# Mutating a minibinder against a cupin domain protein

The target is a cupin domain protein from Planctomycetia.

Target sequence: MQQNLFGNIPSSLPDELIETLASGDKVRVERIVSQGHHSAEDFWYDQEEAEWVLLLKGNARLVFQDPAEAVELQPGDYVLIAAHRKHRVDWTAPDTQTIWLAVFFRESTDD

Starting minibinder, 74 residues: DLDRLAARARRLADELARNGLSLAAEDARFALEQIEAWYEERRDSGDPERRRAVRIDYRRMLIRAMRRMSQLLQ

Backbone model:
């Protein structure tokens, strides 16, 4: 049964829509919908998982540390964020919905 | 809203401990304490736009922590 990443999105988004689409032992797939939502300028995510994120619609800017980098994203752009790479969402377009497909995954360990 | 989410995150950490995942539970509880401290320091600070951004980050941090814990319980 097929579903559509552009479907079932409320017209008003006081909070980002964050929805798990699939989950396995070491992988999680999420749809994220933003509209003007962004991080505080002194906030930095530091996560256990690597994150592969694709922007499907809208526009956004991600900011990274170590090394410092800013990435402008348009539809079709993706970024692989290594585990523990500090980053934040600096900006998402306020006048449209920005739709992300994010894949979080952990590298195998031989423990 | 946010209070309910935070409470659920804490219950997931407790569930990790009950399922024998003691190290993961300890890590999760510490992470949640850091998230709470970060939020408490900033929740009433700055102009309205900054406070909104802080709430957005807090919510995201809680959801990500909960999703990671839920995966471990699978």
């Amino acid at each position: 049964m097929q579903q559509n990443l552009f479907g079932n999105i409320p017209s008003s988004l006081p909070d980002e829509l964050i929805e798990t689409l699939a989950s396995g032992d070491k992988v999680r797939v999420e749809r994220i919908v933003s509209q003007g939502h962004h991080s505080a300028e002194d906030f930095w995510y530091d996560q256990e998982e690597a994150e592969w994120v694709l922007l499907l619609k809208g526009n956004a800017r991600l900011v990274f540390q170590d090394p410092a980098e800013a990435v402008e994203l348009q539809p079709g752009d993706y970024v692989l964020i290594a585990a523990h790479r500090k980053h934040r969402v600096d900006w998402t377009a306020p006048d449209t919905q920005t739709i992300w497909l994010a894949v979080f995954f952990r590298e195998s360990t031989d423990d | 809203d946010l209070d309910r989410l935070a409470a659920r995150a804490r219950r997931l950490a407790d569930e990790l401990a009950r399922n024998g995942l003691s190290l993961a539970a300890e890590d999760a509880r510490f992470a949640l304490e850091q998230i709470e401290a970060w939020y408490e320091e900033r929740r009433d600070s700055g102009d309205p736009e900054r406070r909104r951004a802080v709430r957005i980050d807090y919510r995201r941090m809680l959801i990500r922590a909960m999703r990671r814990m839920s995966q471990l319980l699978q």

All structures and binding outcomes here are computed predictions about the interface, untested by experiment.

1. Carrying R52A+A53G+I56T, the binder is predicted to attach about as firmly as the starting design, which remains the incumbent, the best design so far. These mutations all shrink side chains on the binder's helix 3. A53 rests against target A40 and I56 against target H37, whereas glycine and threonine only graze that loop. R52 has little contact to begin with, and alanine keeps nothing steady. A salt bridge to target D15 also passes from binder R59 to R55. This patch seems to tolerate lighter contact, although opposing effects could be cancelling.

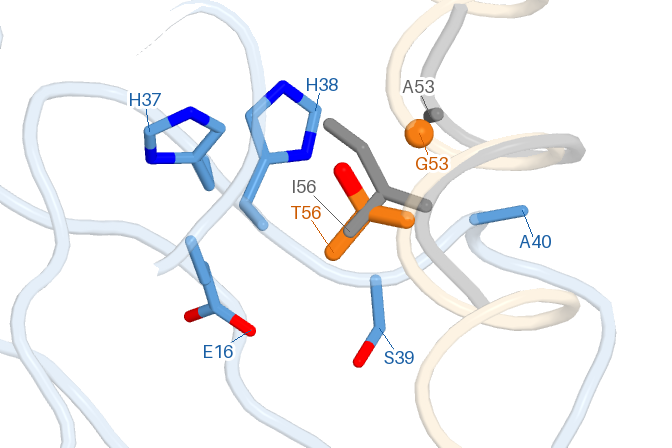
Binder mutations I56T+A53G, with old side chains in gray, new ones in orange, and target E16, H37, H38, S39 and A40 in blue. Dashes in these pictures mark polar contacts in a single prediction; only those that persist from model to model count as bonds in the text.

2. In the R68K candidate, the modelled bond with the target is about as strong as in the incumbent, so the mutation is not kept. On helix 3, binder R68 lies against target E48 and forms a salt bridge with target E49. Lysine loses these contacts and sits near the like charge of target R106, while binder R60 eases away from target E16. Those particular contacts appear dispensable, at least while position 68 stays positive.

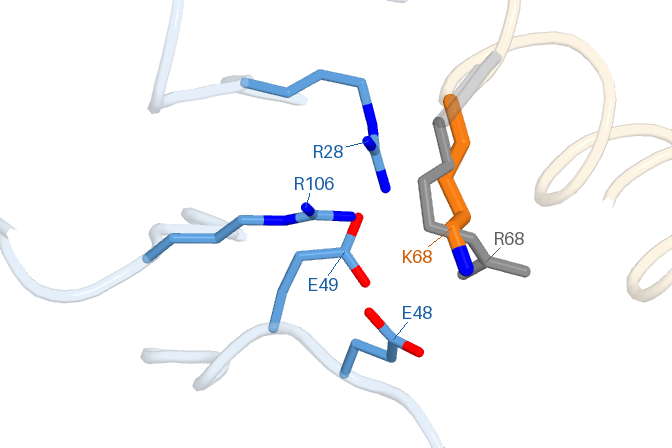
Binder mutation R68K with target R28, E48, E49 and R106.

3. Predicted affinity for R42K+R60K+R68L goes down, and the incumbent stays. Binder R42, on helix 2, only brushes target D42. R60, on helix 3, is much more engaged: it nestles among target E16, Y45 and V89, pairs its charge with E16, and hydrogen bonds to S39 and Y45. Lysine cannot reproduce arginine's flat array of hydrogen bond donors, and leucine at 68 removes a charge facing acidic target residues. Either could matter, but the candidate cannot be placed reliably on the target, and no single mutation can be blamed.

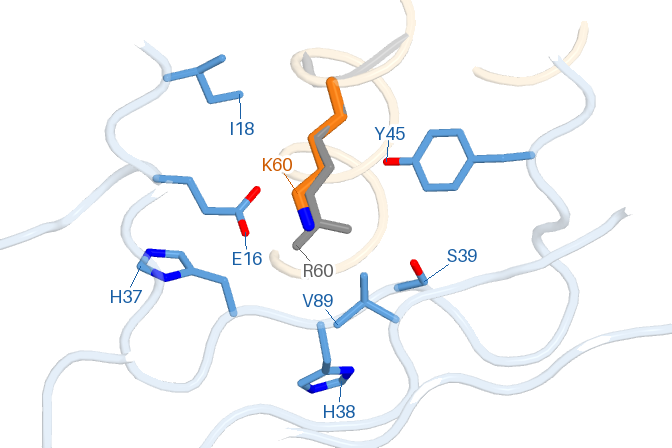
Binder mutation R60K, overlaid on the earlier design's pose, with target residues including E16, S39, Y45 and V89.

4. If E49K+R64Q+R68I is engineered into this binder, the target is expected to find it a far looser partner, so the set is dropped. In the incumbent's helix 3, E49 hydrogen bonds to target H38. Binder R64 lies along target Y45 and F104, hydrogen bonds to Q47 and forms a salt bridge with E51. The mutations reverse the charge at 49 and neutralize 64 and 68. Losing positive charge opposite an acidic stretch is a plausible cost, but there is no dependable model of the new contacts.

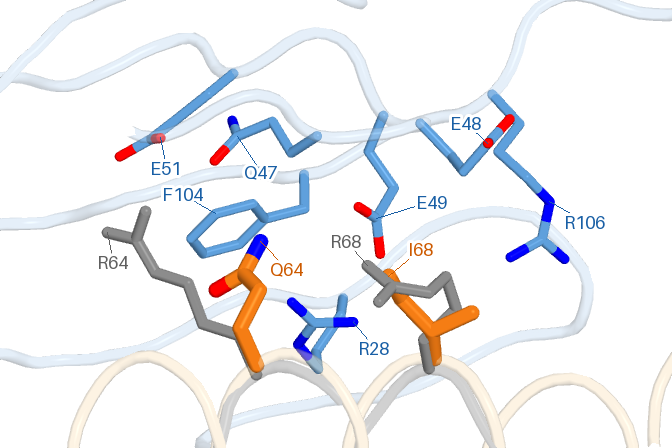
Binder mutations R64Q+R68I, overlaid on the earlier design's pose, with target residues including Q47, E48, E49, E51 and F104.

5. With R64K alone, the binder is predicted to attach less firmly, and arginine stays. The candidate's position on the target is uncertain, so the lysine's contacts are unknown. Because the charge is preserved, the result suggests that this helix 3 site needs something more, perhaps arginine's reach or its broad guanidinium group beside the rings of target Y45 and F104.

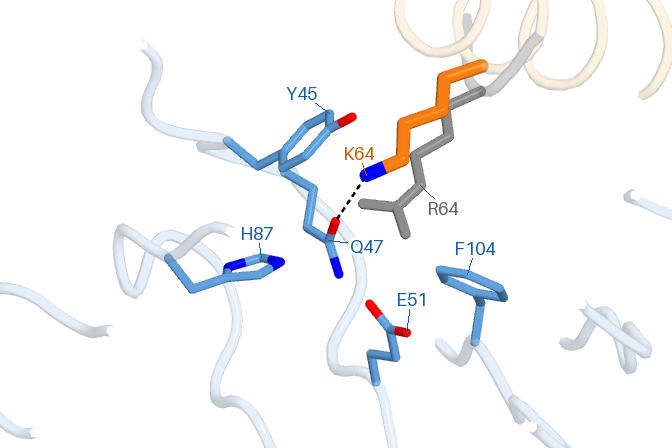
Binder mutation R64K with target Y45, Q47, E51, H87 and F104.

6. In the Q71Y candidate, the computed bond with the target is weaker than in the incumbent, which is retained. Near the end of helix 3, Q71 hydrogen bonds to the backbone of target G24 and V27, and both touches and hydrogen bonds to target R28. Backbone partners offer little freedom of geometry, and a bulky phenol probably cannot meet them as an amide does. No trustworthy placement of the candidate is available to confirm this.

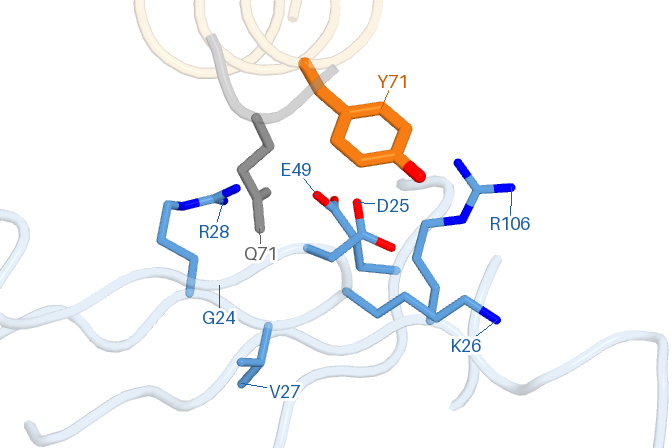
Binder mutation Q71Y with target residues including G24, V27 and R28.

7. Predicted affinity for E49W falls sharply, and the mutation is discarded. The binder's glutamate, early in helix 3, hydrogen bonds to target H38. Tryptophan replaces a charged acceptor with a large, mostly nonpolar ring, and the model finds no convincing bound arrangement. Lost polar contact or added bulk may be responsible, though the old contact alone hardly explains so large a drop.

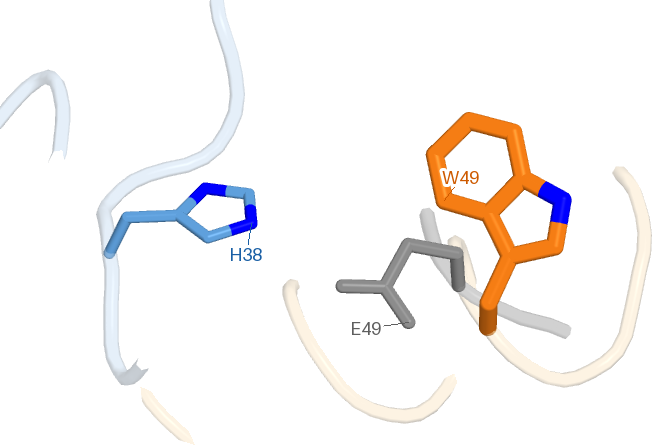
Binder mutation E49W, overlaid on the earlier design's pose, with target H38.

8. If R68N is introduced, the target is expected to find the binder a looser partner, so R68 stays. Asparagine is short and neutral, poorly suited to replace arginine beside target E48 and E49, though its own contacts cannot be modelled with confidence. Compare candidate 2, where lysine is tolerated even without the salt bridge. Together they suggest that length or positive charge matters more here than one specific pairing.

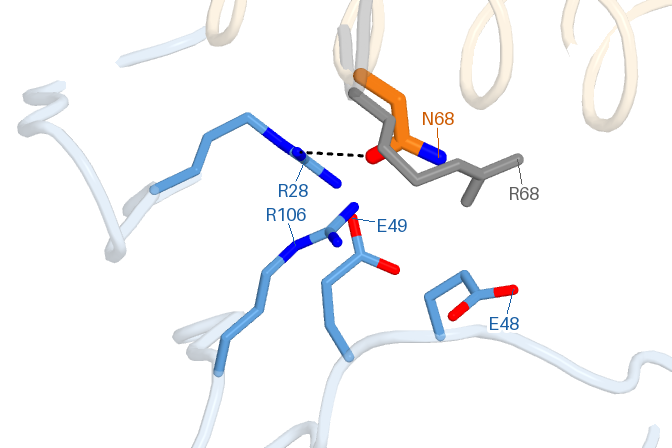
Binder mutation R68N with target R28, E48, E49 and R106.

9. Carrying R67G, the binder is predicted to attach far more firmly, and this candidate becomes the incumbent. From helix 3, R67 hydrogen bonds to target T20 and the backbone of I18, but it also presses against target R28, another positive residue. Glycine scarcely reaches R28. Elsewhere, binder R68 settles against target E49, binder R59 loses its salt bridge to target D15, and binder R60 loses its close packing with target E16. Relief of crowding or charge repulsion at R28 may outweigh these losses. A residue with good-looking hydrogen bonds can still be a net burden.

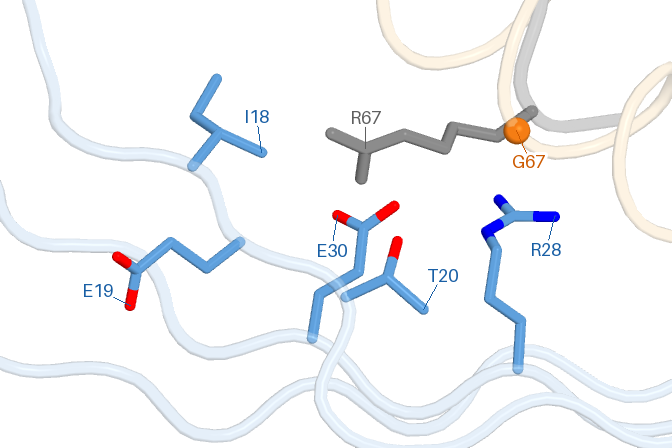
Binder mutation R67G with target I18, E19, T20, R28 and E30.

10. In the I56V candidate, the modelled bond is stronger than in the incumbent, and the mutation is carried forward with R67G. Valine keeps isoleucine's contact with target H37, while binder A53, a turn away on helix 3, gains contact with target H38. Trimming the side chain may let the helix sit more snugly against this loop.

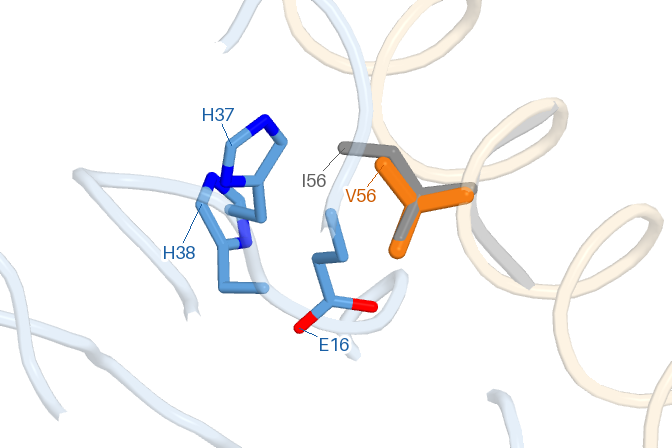
Binder mutation I56V with target E16, H37 and H38.

11. Predicted affinity for A17E stays about the same, and the mutation is not adopted. Position 17 lies on the binder's helix 1, where neither alanine nor glutamate makes lasting contact with the target. The added charge presumably sits too far away to matter.

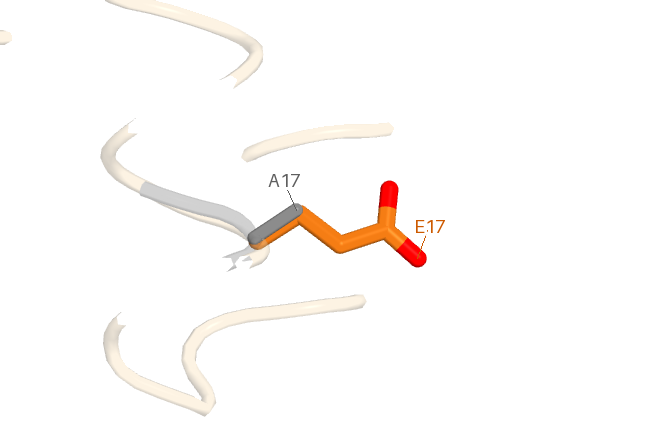
Binder mutation A17E, with no target residue near enough to draw.

12. If W38L is built into the binder, the target is expected to find it an essentially unchanged partner, and the incumbent keeps tryptophan. Both side chains reach from helix 2 to rest on target F43. A hydrophobic side chain seems sufficient here, with no evident need for an aromatic ring.

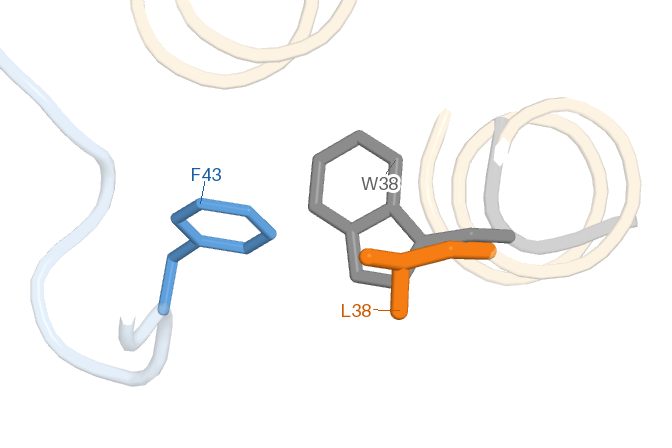
Binder mutation W38L with target F43.

13. Carrying R42N+V56N+S70R, the binder is predicted to attach more firmly, giving a new incumbent that also retains R67G. Positions 42 on helix 2 and 70 on helix 3 have no stable target contact before or after. N56 trades valine's packing against target H37 for glancing contact with E16, H37 and H38. Meanwhile, binder A53 gains contact with target S39, and binder M61 with target Y45. Binder R64 gives up its bonds to target Q47 and E51, and binder Q71 no longer leans on target R28. The helix may be reseating itself, but the gain cannot be assigned to any one mutation.

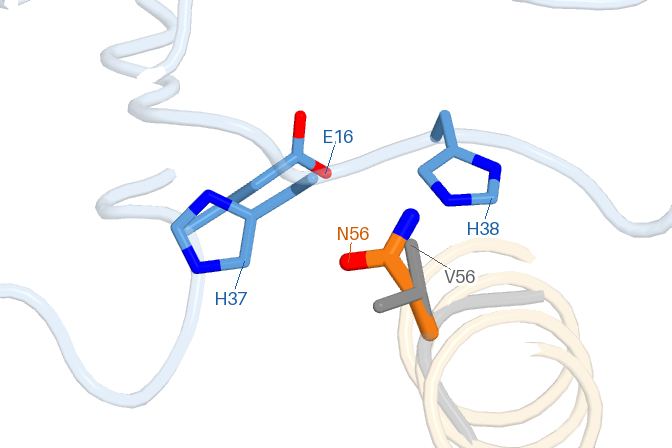
Binder mutation V56N with target E16, H37 and H38.

14. In the A53D+V54F+Q71N candidate, the computed bond is far weaker than in the incumbent, and these helix 3 mutations are rejected. A53 fits against target H38, S39 and A40; aspartate keeps the A40 contact and hydrogen bonds to H38, while binder E49 loses its hold on that histidine. F54 rests on target A40, which valine only skims. N71 preserves glutamine's hydrogen bond partners and adds target S23. Binder R64 leaves target E30 to regain Q47 and E51, and the backbone of binder G67 bonds to target R28. The new contacts look reasonable and do not readily explain the drop. Displacement of binder E49 would fit candidate 7, but it is not isolated here.

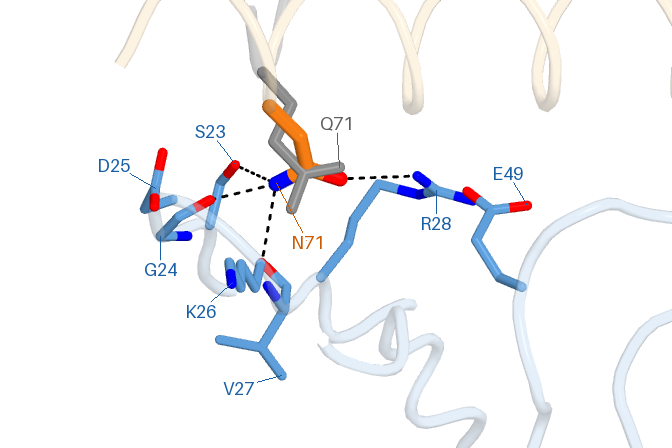
Binder mutation Q71N with target residues including S23, G24, V27 and R28.

15. Predicted affinity for R59Y+I63T+R68K goes down, leaving the incumbent in place. Along helix 3, Y59 retains arginine's contact with target D15 and its hydrogen bond to the E16 backbone, and adds packing against E16 and I18. T63 still meets target I18, and K68 still meets target E49, but binder M61 loses target Y45. Removing a positive charge near acidic residues, or setting a polar threonine against hydrophobic I18, could be costly. R68K is neutral alone in candidate 2, though on a different background.

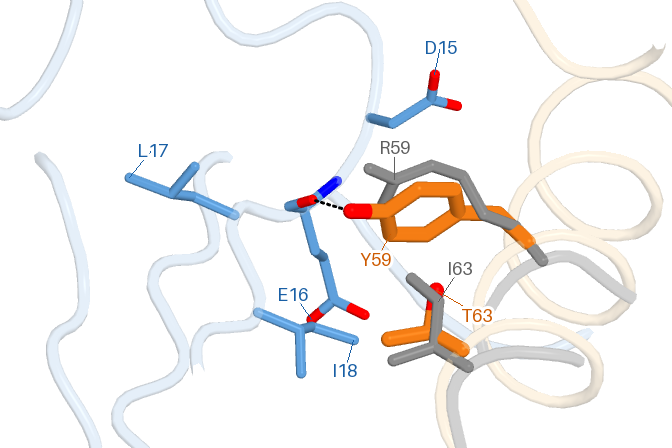
Binder mutations R59Y+I63T with target D15, E16, L17 and I18.

16. If M61F is introduced, the target is expected to find the binder much the same partner, so methionine stays. On helix 3, the flexible M61 fits against target F43 and Y45, whereas the rigid phenylalanine only grazes F43. Gains elsewhere may compensate: binder I35 meets target F43, binder W38 meets target A40, and binder R59 recovers its salt bridge with target D15.

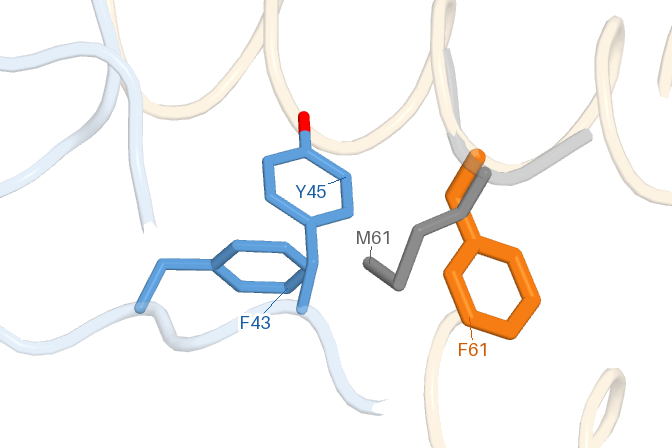
Binder mutation M61F with target F43 and Y45.

17. Carrying Q74L, the binder is predicted to attach with about equal firmness, and the mutation is not kept. In the binder's terminal loop, Q74 touches target S23 and hydrogen bonds to its side chain and to the backbone of S23 and G24. Leucine simply lies against both residues. Hydrogen bonds at a chain end compete with water and may be worth little more than the packing that replaces them.

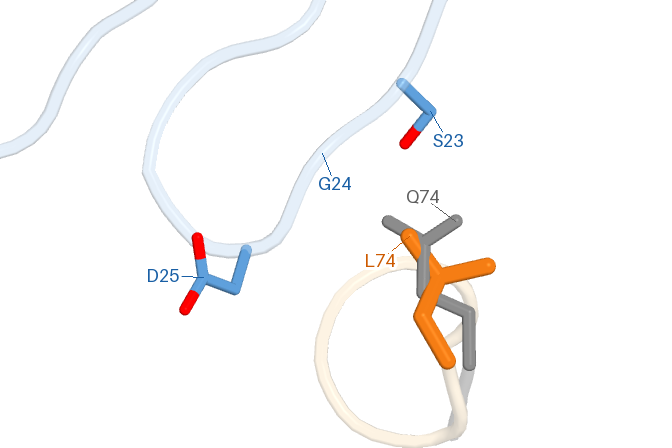
Binder mutation Q74L with target S23, G24 and D25.

The best design overall is candidate 13, which differs from the start by R42N+I56N+R67G+S70R. Its predicted binding is far better than the starting design's, and its interface is modelled with confidence.

Final sequence: DLDRLAARARRLADELARNGLSLAAEDARFALEQIEAWYEENRDSGDPERRRAVRNDYRRMLIRAMGRMRQLLQ

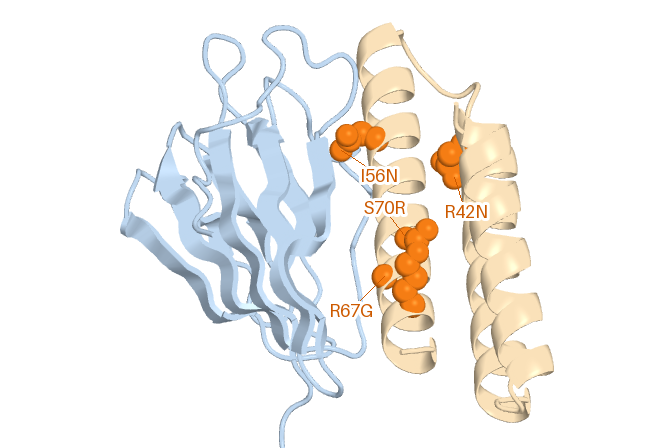
The whole final complex, with the target in pale blue, the binder in pale orange, and side chains that differ from the start as orange spheres.

For this target, the predictions favor an interface carried by helix 3, with hydrophobic contacts amid polar ones. Binder M61 and, from helix 2, W38 cover target F43, with M61 also reaching Y45, while binder I63 meets target I18. Leucine at 38 or phenylalanine at 61 serves about equally well. Among the polar contacts, binder E49 bonds to target H38, D57 to target S39 and Y45, and Q71 to target R28 and the nearby backbone. Binder R50, R60 and R64 pair with target D42, E16 and E30 respectively, and binder R59 lies against target D15. R50 and D57 are never mutated, so their roles rest on the modelled structure alone.

Single mutations support keeping glutamate at binder position 49, arginine at 64, a long positive side chain at 68 and glutamine at 71. The predictions also favor leaving room: glycine over arginine at 67, opposite target R28, and a side chain smaller than isoleucine at 56. They disfavor bulky aromatics at 49 and 71, lysine at 64 and a short neutral residue at 68. Aspartate at 53, lysine at 60 and threonine at 63 deserve caution, though the evidence against them comes only from combined mutations.